Side-chain swaps in a nanobody designed against a bacterial phosphonomutase

The target is a bacterial phosphonomutase, or possibly one domain of it. The site centres on a helix near its N terminus, the loop that follows, and neighbouring loops. The binder is a 123-residue nanobody, numbered sequentially rather than by an antibody scheme. All structures and outcomes here are computed, and none has been confirmed by experiment.

Target sequence: MGNNEKGAIFRSLHRAGQPLALFNVWDAGSARVVADAGAVALATGSWSVAAANGFVDGEQMPRALMMEVLERIVRATDLPVTVDLESGYGERPEDVAETIAMSIRAGAIGCNLEDSFPSTGELRDVDEAAARIAAARQAADRAGVDYFINARTDVFFKAATETHDERLLDATLARARAYAAAGADGLFVPGLRSPALIRALTAASPLPVNVMRVAETPTLAELAEYGVARISHGPYPYLQAMKTLAALVKQGG

Starting nanobody: QVQLQESGGGLVQAGDSLRLSCAASGRTFSDLNMGWFRQAPGKEREFVAASYSTEYYKDSVKGRFTISRNNAKNTVYLQMNSLKPEDTAVYYCVAIDVTTPPGTTLLTVKMYWGQGTQVTVSS

Predicted complex (target, then binder):
Amino acid sequence: MGNNEKGAIFRSLHRAGQPLALFNVWDAGSARVVADAGAVALATGSWSVAAANGFVDGEQMPRALMMEVLERIVRATDLPVTVDLESGYGERPEDVAETIAMSIRAGAIGCNLEDSFPSTGELRDVDEAAARIAAARQAADRAGVDYFINARTDVFFKAATETHDERLLDATLARARAYAAAGADGLFVPGLRSPALIRALTAASPLPVNVMRVAETPTLAELAEYGVARISHGPYPYLQAMKTLAALVKQGG
Amino acid sequence: QVQLQESGGGLVQAGDSLRLSCAASGRTFSDLNMGWFRQAPGKEREFVAASYSTEYYKDSVKGRFTISRNNAKNTVYLQMNSLKPEDTAVYYCVAIDVTTPPGTTLLTVKMYWGQGTQVTVSS
């Protein structure tokens, strides 16, 4: 199956109210396991890939090594694979464009691209983040791949939970509009878990909404009812696999 | 099982218009994600347009091509205006069926292809 066919399938899976559940993989083995379990698409998460390779998150893993891991994941399956590119591995939009081109050469058909600085966690200005998304869009278009750009905004993620309110929602929507205009295909809002704010976001967002599920988030059925299009699980699959491995060792096999 | 039958291809001059049709059978059409791909000689198939929950277009055809559908006739259309020689290709109708089997949260995806219709644009 060619990359444009995989890209079309992946795009078709983003349906408001009928969310795509994605599980992060970190190597060829986990990719095969998740695919064999009936997944229709695969994702990577930077935290799990970094941990599996002996690095900390925050663009500490060398870009070239991350791309080698990605290539092995893509080779392990015929499923569409989207990659977590963190902030895009560089200061300038041209650096982001190169990172996108590298991911396409490795066989990815989509990415997460976040609007925070990897060193500080602070948000980039909206115009700066939008310019980086535009560079990603242009790079994918030059490569001729139907590439799904999932714009991650950390507005809620970086704010203390008790401060989550309509002001943060309005800031998120302003970013969503700028990112959509820049060529993003989806909006990923980790940290958002308030039912009222999720419902308001999905009602007003110009993009399909992706939320990350944690213990405090609404159920899959509730997220579907709120109009969510995609559900991410962060590092949870990796952490559960490692916990299971540790349990086997403690049992003596 | 979904069966797709394209029609409307042909030989035209640059600047002309052409309308492709694709009739679908074998499943409820309103549940299908419909689209068009094309393949020029020596190139891989590439996405052209899709009618999912929203409409998507390859950048090079935006403003010139329009996808539409008639659910009562189980038919999807591609209106191609201002045709260029680089639009020369075999055009394929595609259906992507995304379902959730009862009692599961896992999706099933099936992709169905028509046999294709040739569009040739001469200068």

At the outset, the nanobody's framework, CDR1, CDR2 and CDR3 all meet the target helix spanning N4 to L13, and CDR3 also reaches target R15, L20, G38 and V40. Each step swaps binder residues in the running best, initially this design, and is compared with it.

Step 1. The first swap is Y to F at position 56, in CDR2, where the tyrosine lies against target R11. Predicted affinity is essentially unchanged, and the starting design stays. F56 keeps the contact, suggesting that the ring suffices without its hydroxyl.

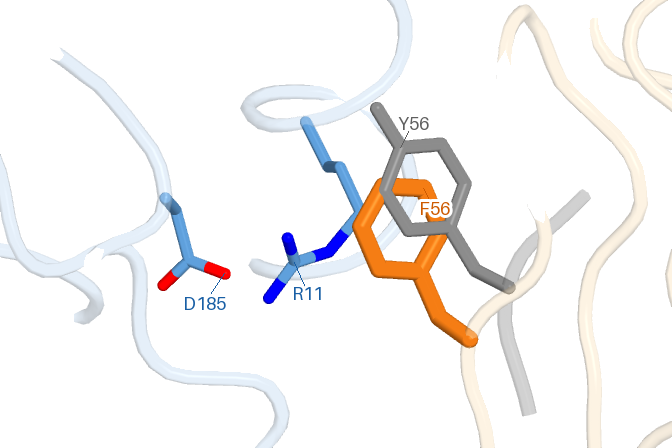
Y to F at position 56 beside target R11 and D185, with the old side chain gray, the new one orange and target residues blue. Only one of the repeated predictions is pictured each time, with dashes for its possible hydrogen bonds; some don't hold up in repeat predictions, and the text doesn't count them.

Step 2. I96, in CDR3, rests on A8, I9 and S12 of the target helix. Swapping I to R at position 96 gives a far poorer predicted binder and is rejected. The model cannot place the variant reliably; a long, charged side chain probably suits this largely nonpolar patch badly.

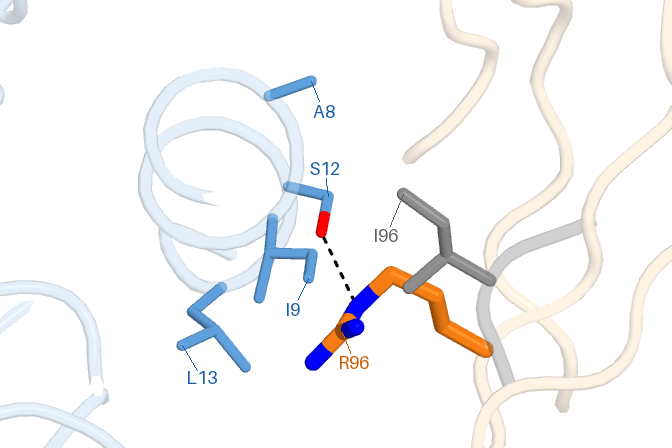
I to R at position 96, with target A8, I9, S12 and L13.

Step 3. The same helix contact is tested with I to N at position 96. This is predicted to be severely damaging, so isoleucine stays. Again no dependable pose emerges. Since asparagine is neutral and near isoleucine in size, lost hydrophobicity plausibly underlies both results.

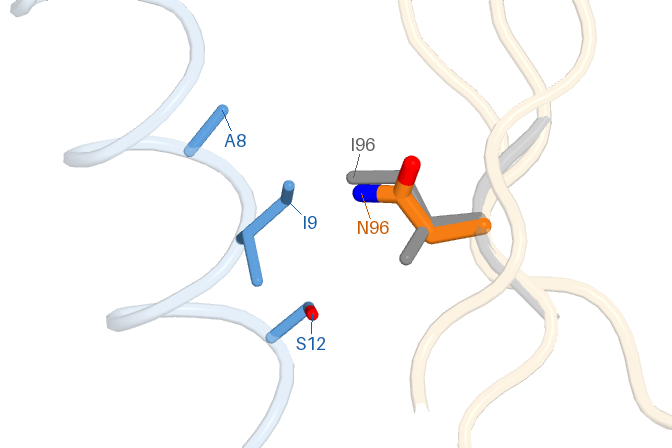
I to N at position 96, overlaid on the earlier design's pose, with target A8, I9 and S12.

Step 4. Next comes T to R at position 100, a CDR3 residue with no consistent target contact. Predicted affinity increases greatly, and this becomes the running best. R100 only grazes target L220. Elsewhere, binder Y52 gains a hydrogen bond to the backbone of target A8 and binder L107 meets target Q18, while binder V98 loses target R15. Arginine's own contact hardly explains the gain, which may involve a resettling of the loops.

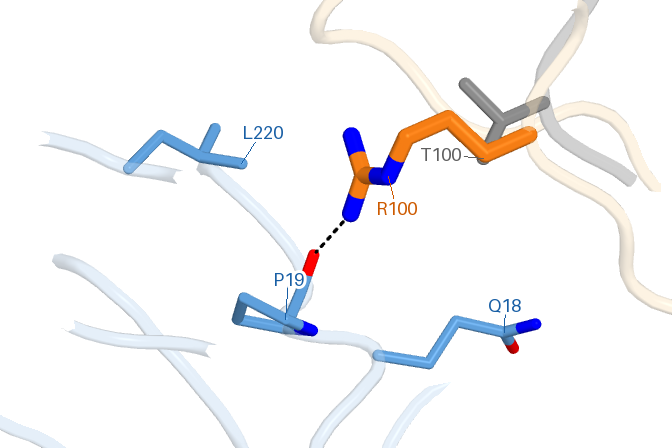
T to R at position 100, with target Q18, P19 and L220.

Step 5. V109, in CDR3, sits against target I9 and V40. With V to L at position 109, predicted affinity decreases sharply, and valine is kept. The variant has no trustworthy pose. As both residues are hydrophobic, the likely problem is leucine's greater length or different branching.

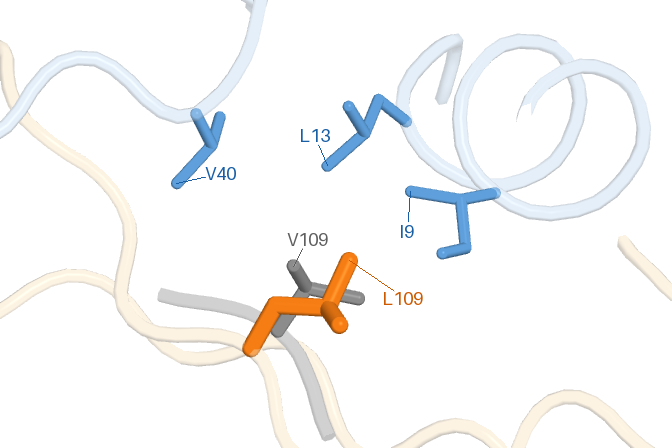
V to L at position 109, with target I9, L13 and V40.

Step 6. The swap is L to S at position 107, where the CDR3 leucine contacts target Q18 and L20. The variant is a much poorer predicted binder and is dropped. S107 merely brushes target L13, P19, G38 and V40, presumably being too small and polar to replace leucine's packing.

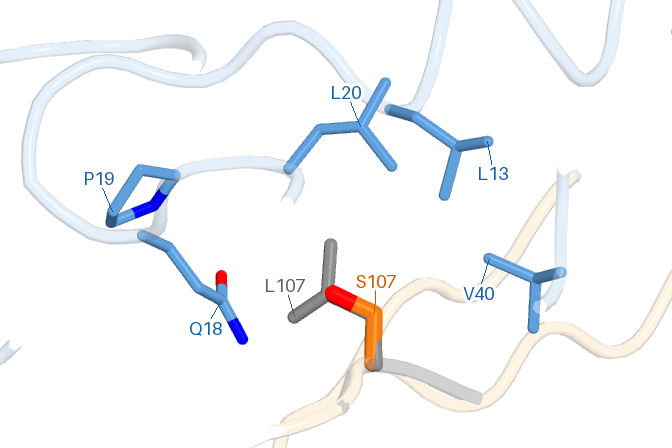
L to S at position 107, with target L13, Q18, P19, L20 and V40.

Step 7. Binder R100, in light contact with target L220, is changed next: R to Q at position 100. Predicted affinity decreases, so arginine remains. Q100 holds no lasting contact, and binder L107 shifts from target Q18 and L20 to V40. Arginine's reach or charge may help position the loop.

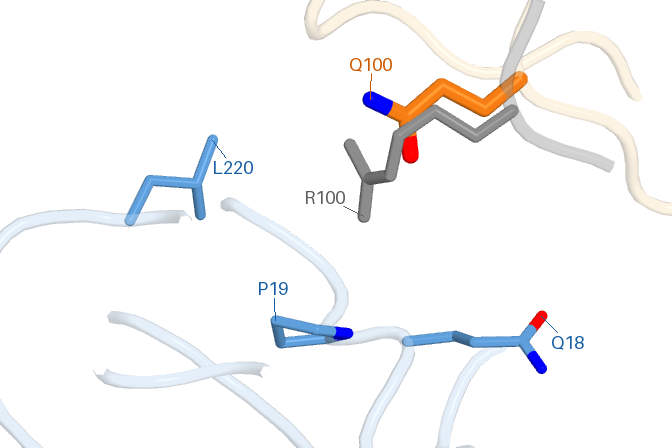
R to Q at position 100, with target Q18, P19 and L220.

Step 8. L to Y at position 107 replaces the leucine lying against target Q18 and L20. The swap is predicted to be highly damaging and is not kept. Y107 nevertheless contacts target L13, L20 and V40 and hydrogen-bonds to the backbone of P19 and L20, although binder Y52 loses its bond to target A8. These contacts do not explain so large a loss; the bulky ring may disturb the overall fit.

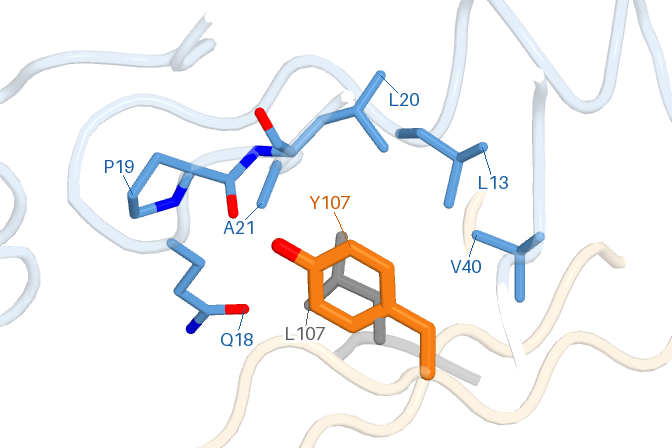
L to Y at position 107, with target L13, Q18, P19, L20, A21 and V40.

Step 9. In CDR1, N33 rests on target S12 and hydrogen-bonds to its backbone and to target R15. N to R at position 33 yields a better predicted binder, the new running best. R33 retains the S12 interactions, lies against R15 and forms a hydrogen bond with target Q18. The added reach apparently outweighs the nearby positive charge of R15.

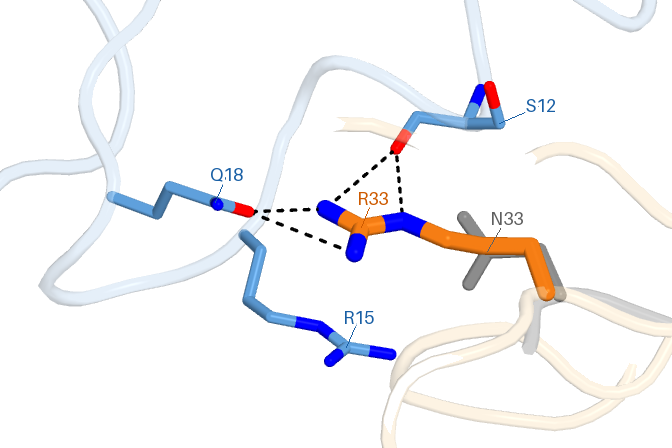
N to R at position 33, with target S12, R15 and Q18.

Step 10. Y to F at position 52 alters a CDR2 ring that covers target R11 and S12. The swap is predicted to be tolerated, without clear benefit, so tyrosine stays. F52 preserves both contacts, and its backbone hydrogen-bonds to target R15. The hydroxyl seems dispensable.

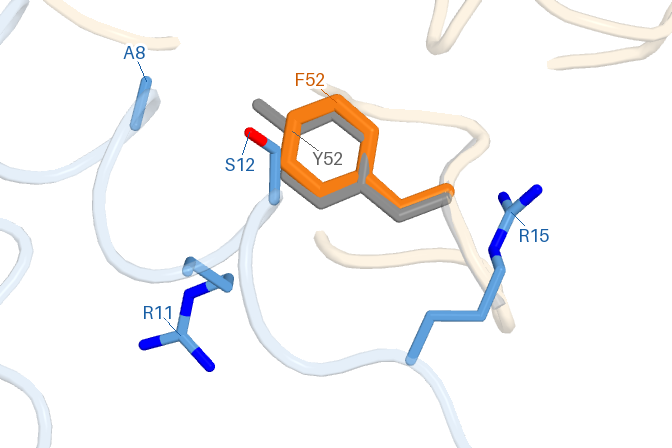
Y to F at position 52, with target A8, R11, S12 and R15.

Step 11. In the running best, binder R100 now hydrogen-bonds to the backbone of target P19. After R to K at position 100, predicted affinity decreases, and the swap is discarded. K100 lacks that bond and only skims target Q18. Positive charge alone thus appears insufficient, pointing to arginine's longer reach and hydrogen-bonding guanidinium group.

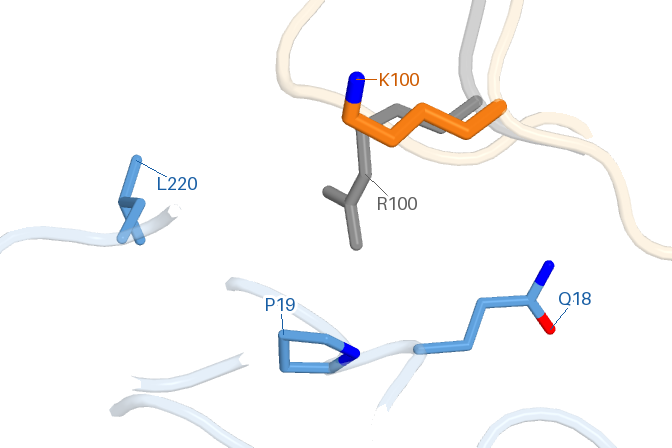
R to K at position 100, with target Q18, P19 and L220.

Step 12. R to H at position 33 replaces the arginine spanning target S12, R15 and Q18. The result is a far poorer predicted binder, and R33 is retained. H33 touches only S12, without hydrogen bonds, and binder Y52 moves from target R11 and S12 to R15. The rigid ring probably cannot make the S12 backbone bond that asparagine and arginine share.

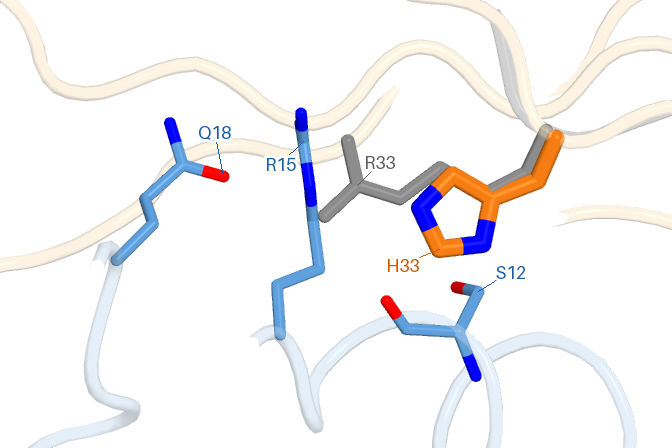
R to H at position 33, with target S12, R15 and Q18.

Step 13. T105, in CDR3, leans on target L220. The swap, T to V at position 105, is predicted to be advantageous and is carried forward. V105 contacts target A21 and F23 as well as L220, and binder Y52, Y56 and L106 also gain contacts. Exchanging a hydroxyl for a methyl preserves the shape and likely suits these nonpolar neighbours.

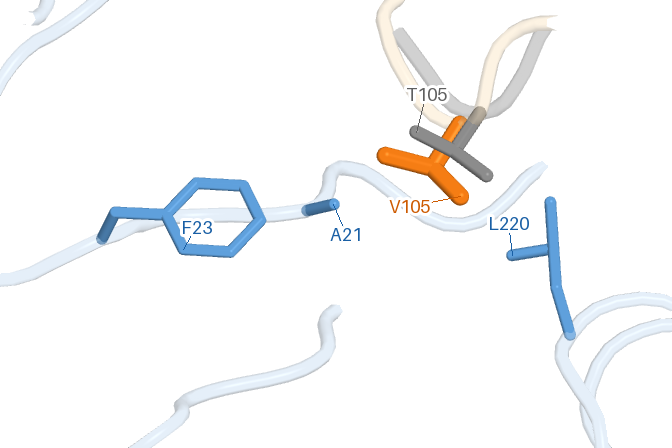
T to V at position 105, with target A21, F23 and L220.

Step 14. R to T at position 100 restores the starting residue, where arginine bonds to the backbone of target P19 and rests on L220. Predicted affinity decreases steeply, and the running best stands. No reliable pose is found, suggesting that the gains at positions 33 and 105 cannot substitute for R100.

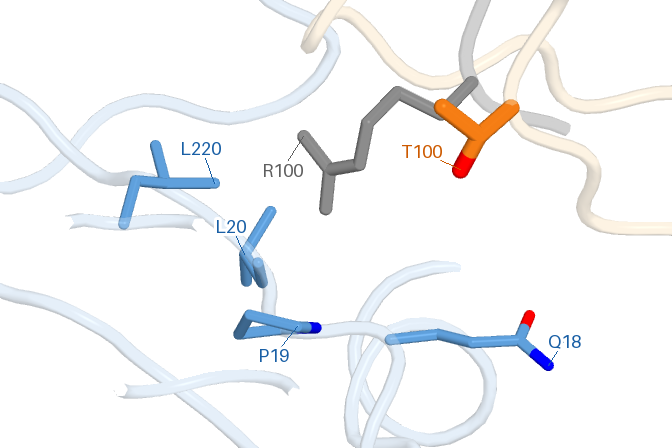
R to T at position 100, with target Q18, P19, L20 and L220.

Step 15. Binder L107 now nestles against target L13 and L20. L to K at position 107 is predicted to be strongly damaging, so leucine stays. K107 makes only glancing contact with target Q18, P19, G38 and V40, and binder R33 loses its bond to Q18. Taken with serine and tyrosine, this suggests a need for a nonpolar side chain of leucine's size.

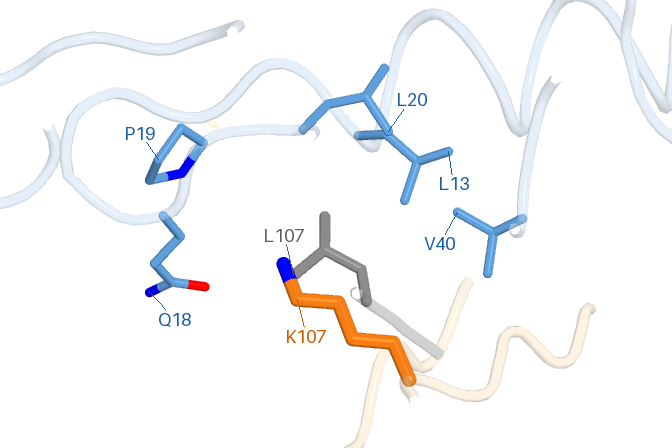
L to K at position 107, with target L13, Q18, P19, L20 and V40.

Step 16. Two swaps arrive together: D to P at position 59 and L to Q at position 106. In CDR2, D59 lies near the like-charged target D141; in CDR3, L106 contacts target G38 and A39. Predicted affinity increases, and both are carried forward. P59 rests on D141, while Q106 keeps leucine's contacts and adds a hydrogen bond to the backbone of target A21, which binder V105 no longer touches. Relief of repulsion and the new bond are both plausible causes, but their effects cannot be separated.

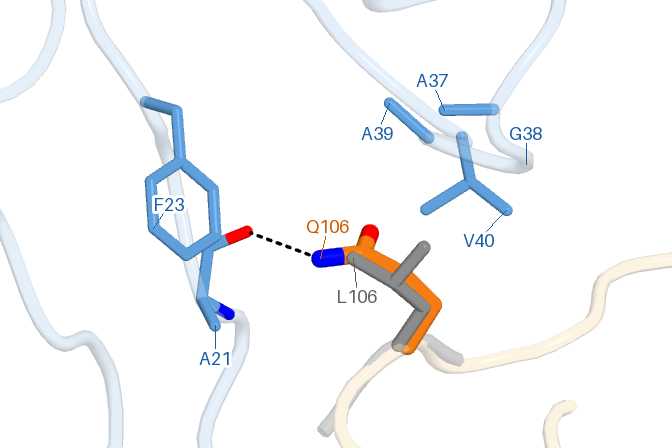
L to Q at position 106, with target A21, F23, A37, G38, A39 and V40.

Step 17. Q to V at position 106 replaces the glutamine that meets target A21, G38 and A39. This makes a poorer predicted binder and is set aside. V106 touches only G38, and binder L107 loses target L13 and Q18. Valine is probably too short and cannot supply the hydrogen bond, though this does not show how glutamine compares with leucine.

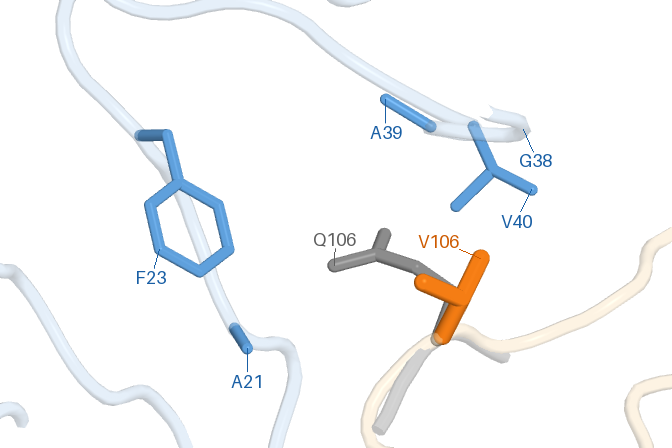
Q to V at position 106, with target A21, F23, G38, A39 and V40.

The best design overall comes from step 16 and carries R33, P59, R100, V105 and Q106. It is a far better predicted binder than the starting nanobody, with a confidently modelled interface.

Final nanobody: QVQLQESGGGLVQAGDSLRLSCAASGRTFSDLRMGWFRQAPGKEREFVAASYSTEYYKPSVKGRFTISRNNAKNTVYLQMNSLKPEDTAVYYCVAIDVTRPPGTVQLTVKMYWGQGTQVTVSS

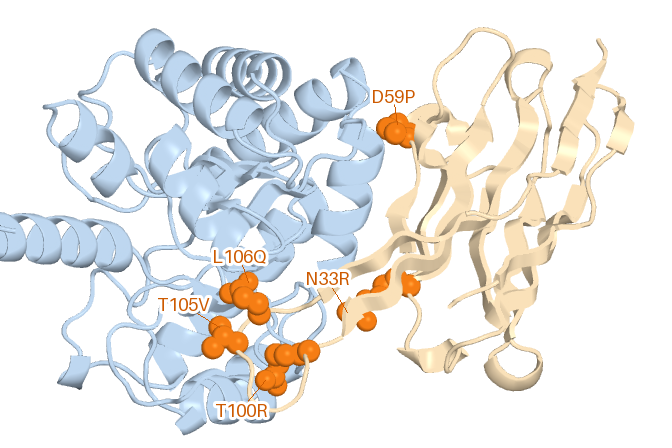
The whole final complex, with the target pale blue, the binder pale orange and side chains that differ from the start as orange spheres.

For this target, the predictions favor a closely fitted hydrophobic core in CDR3: binder I96 on the target helix, V109 against target I9 and V40, and L107 against target L13 and L20. Valine is preferred to threonine at position 105, beside target L220. Binder F37, M111 and W113 also cover the helix, but are untested.

Around that core, the predictions favor long hydrogen-bonding side chains. These are arginine at position 33, reaching target S12 and Q18; glutamine over valine at 106, reaching the target A21 backbone; and arginine at 100, which outperforms every alternative tried despite showing no steady contact in the final model. At positions 52 and 56, near target R11, either tyrosine or phenylalanine appears adequate. Proline at 59 avoids a like charge beside target D141, although its separate benefit is unknown.

The predictions argue against polar or charged residues at 96 and 107, extra bulk at 107 and 109, histidine at 33, and shorter replacements for arginine at 100.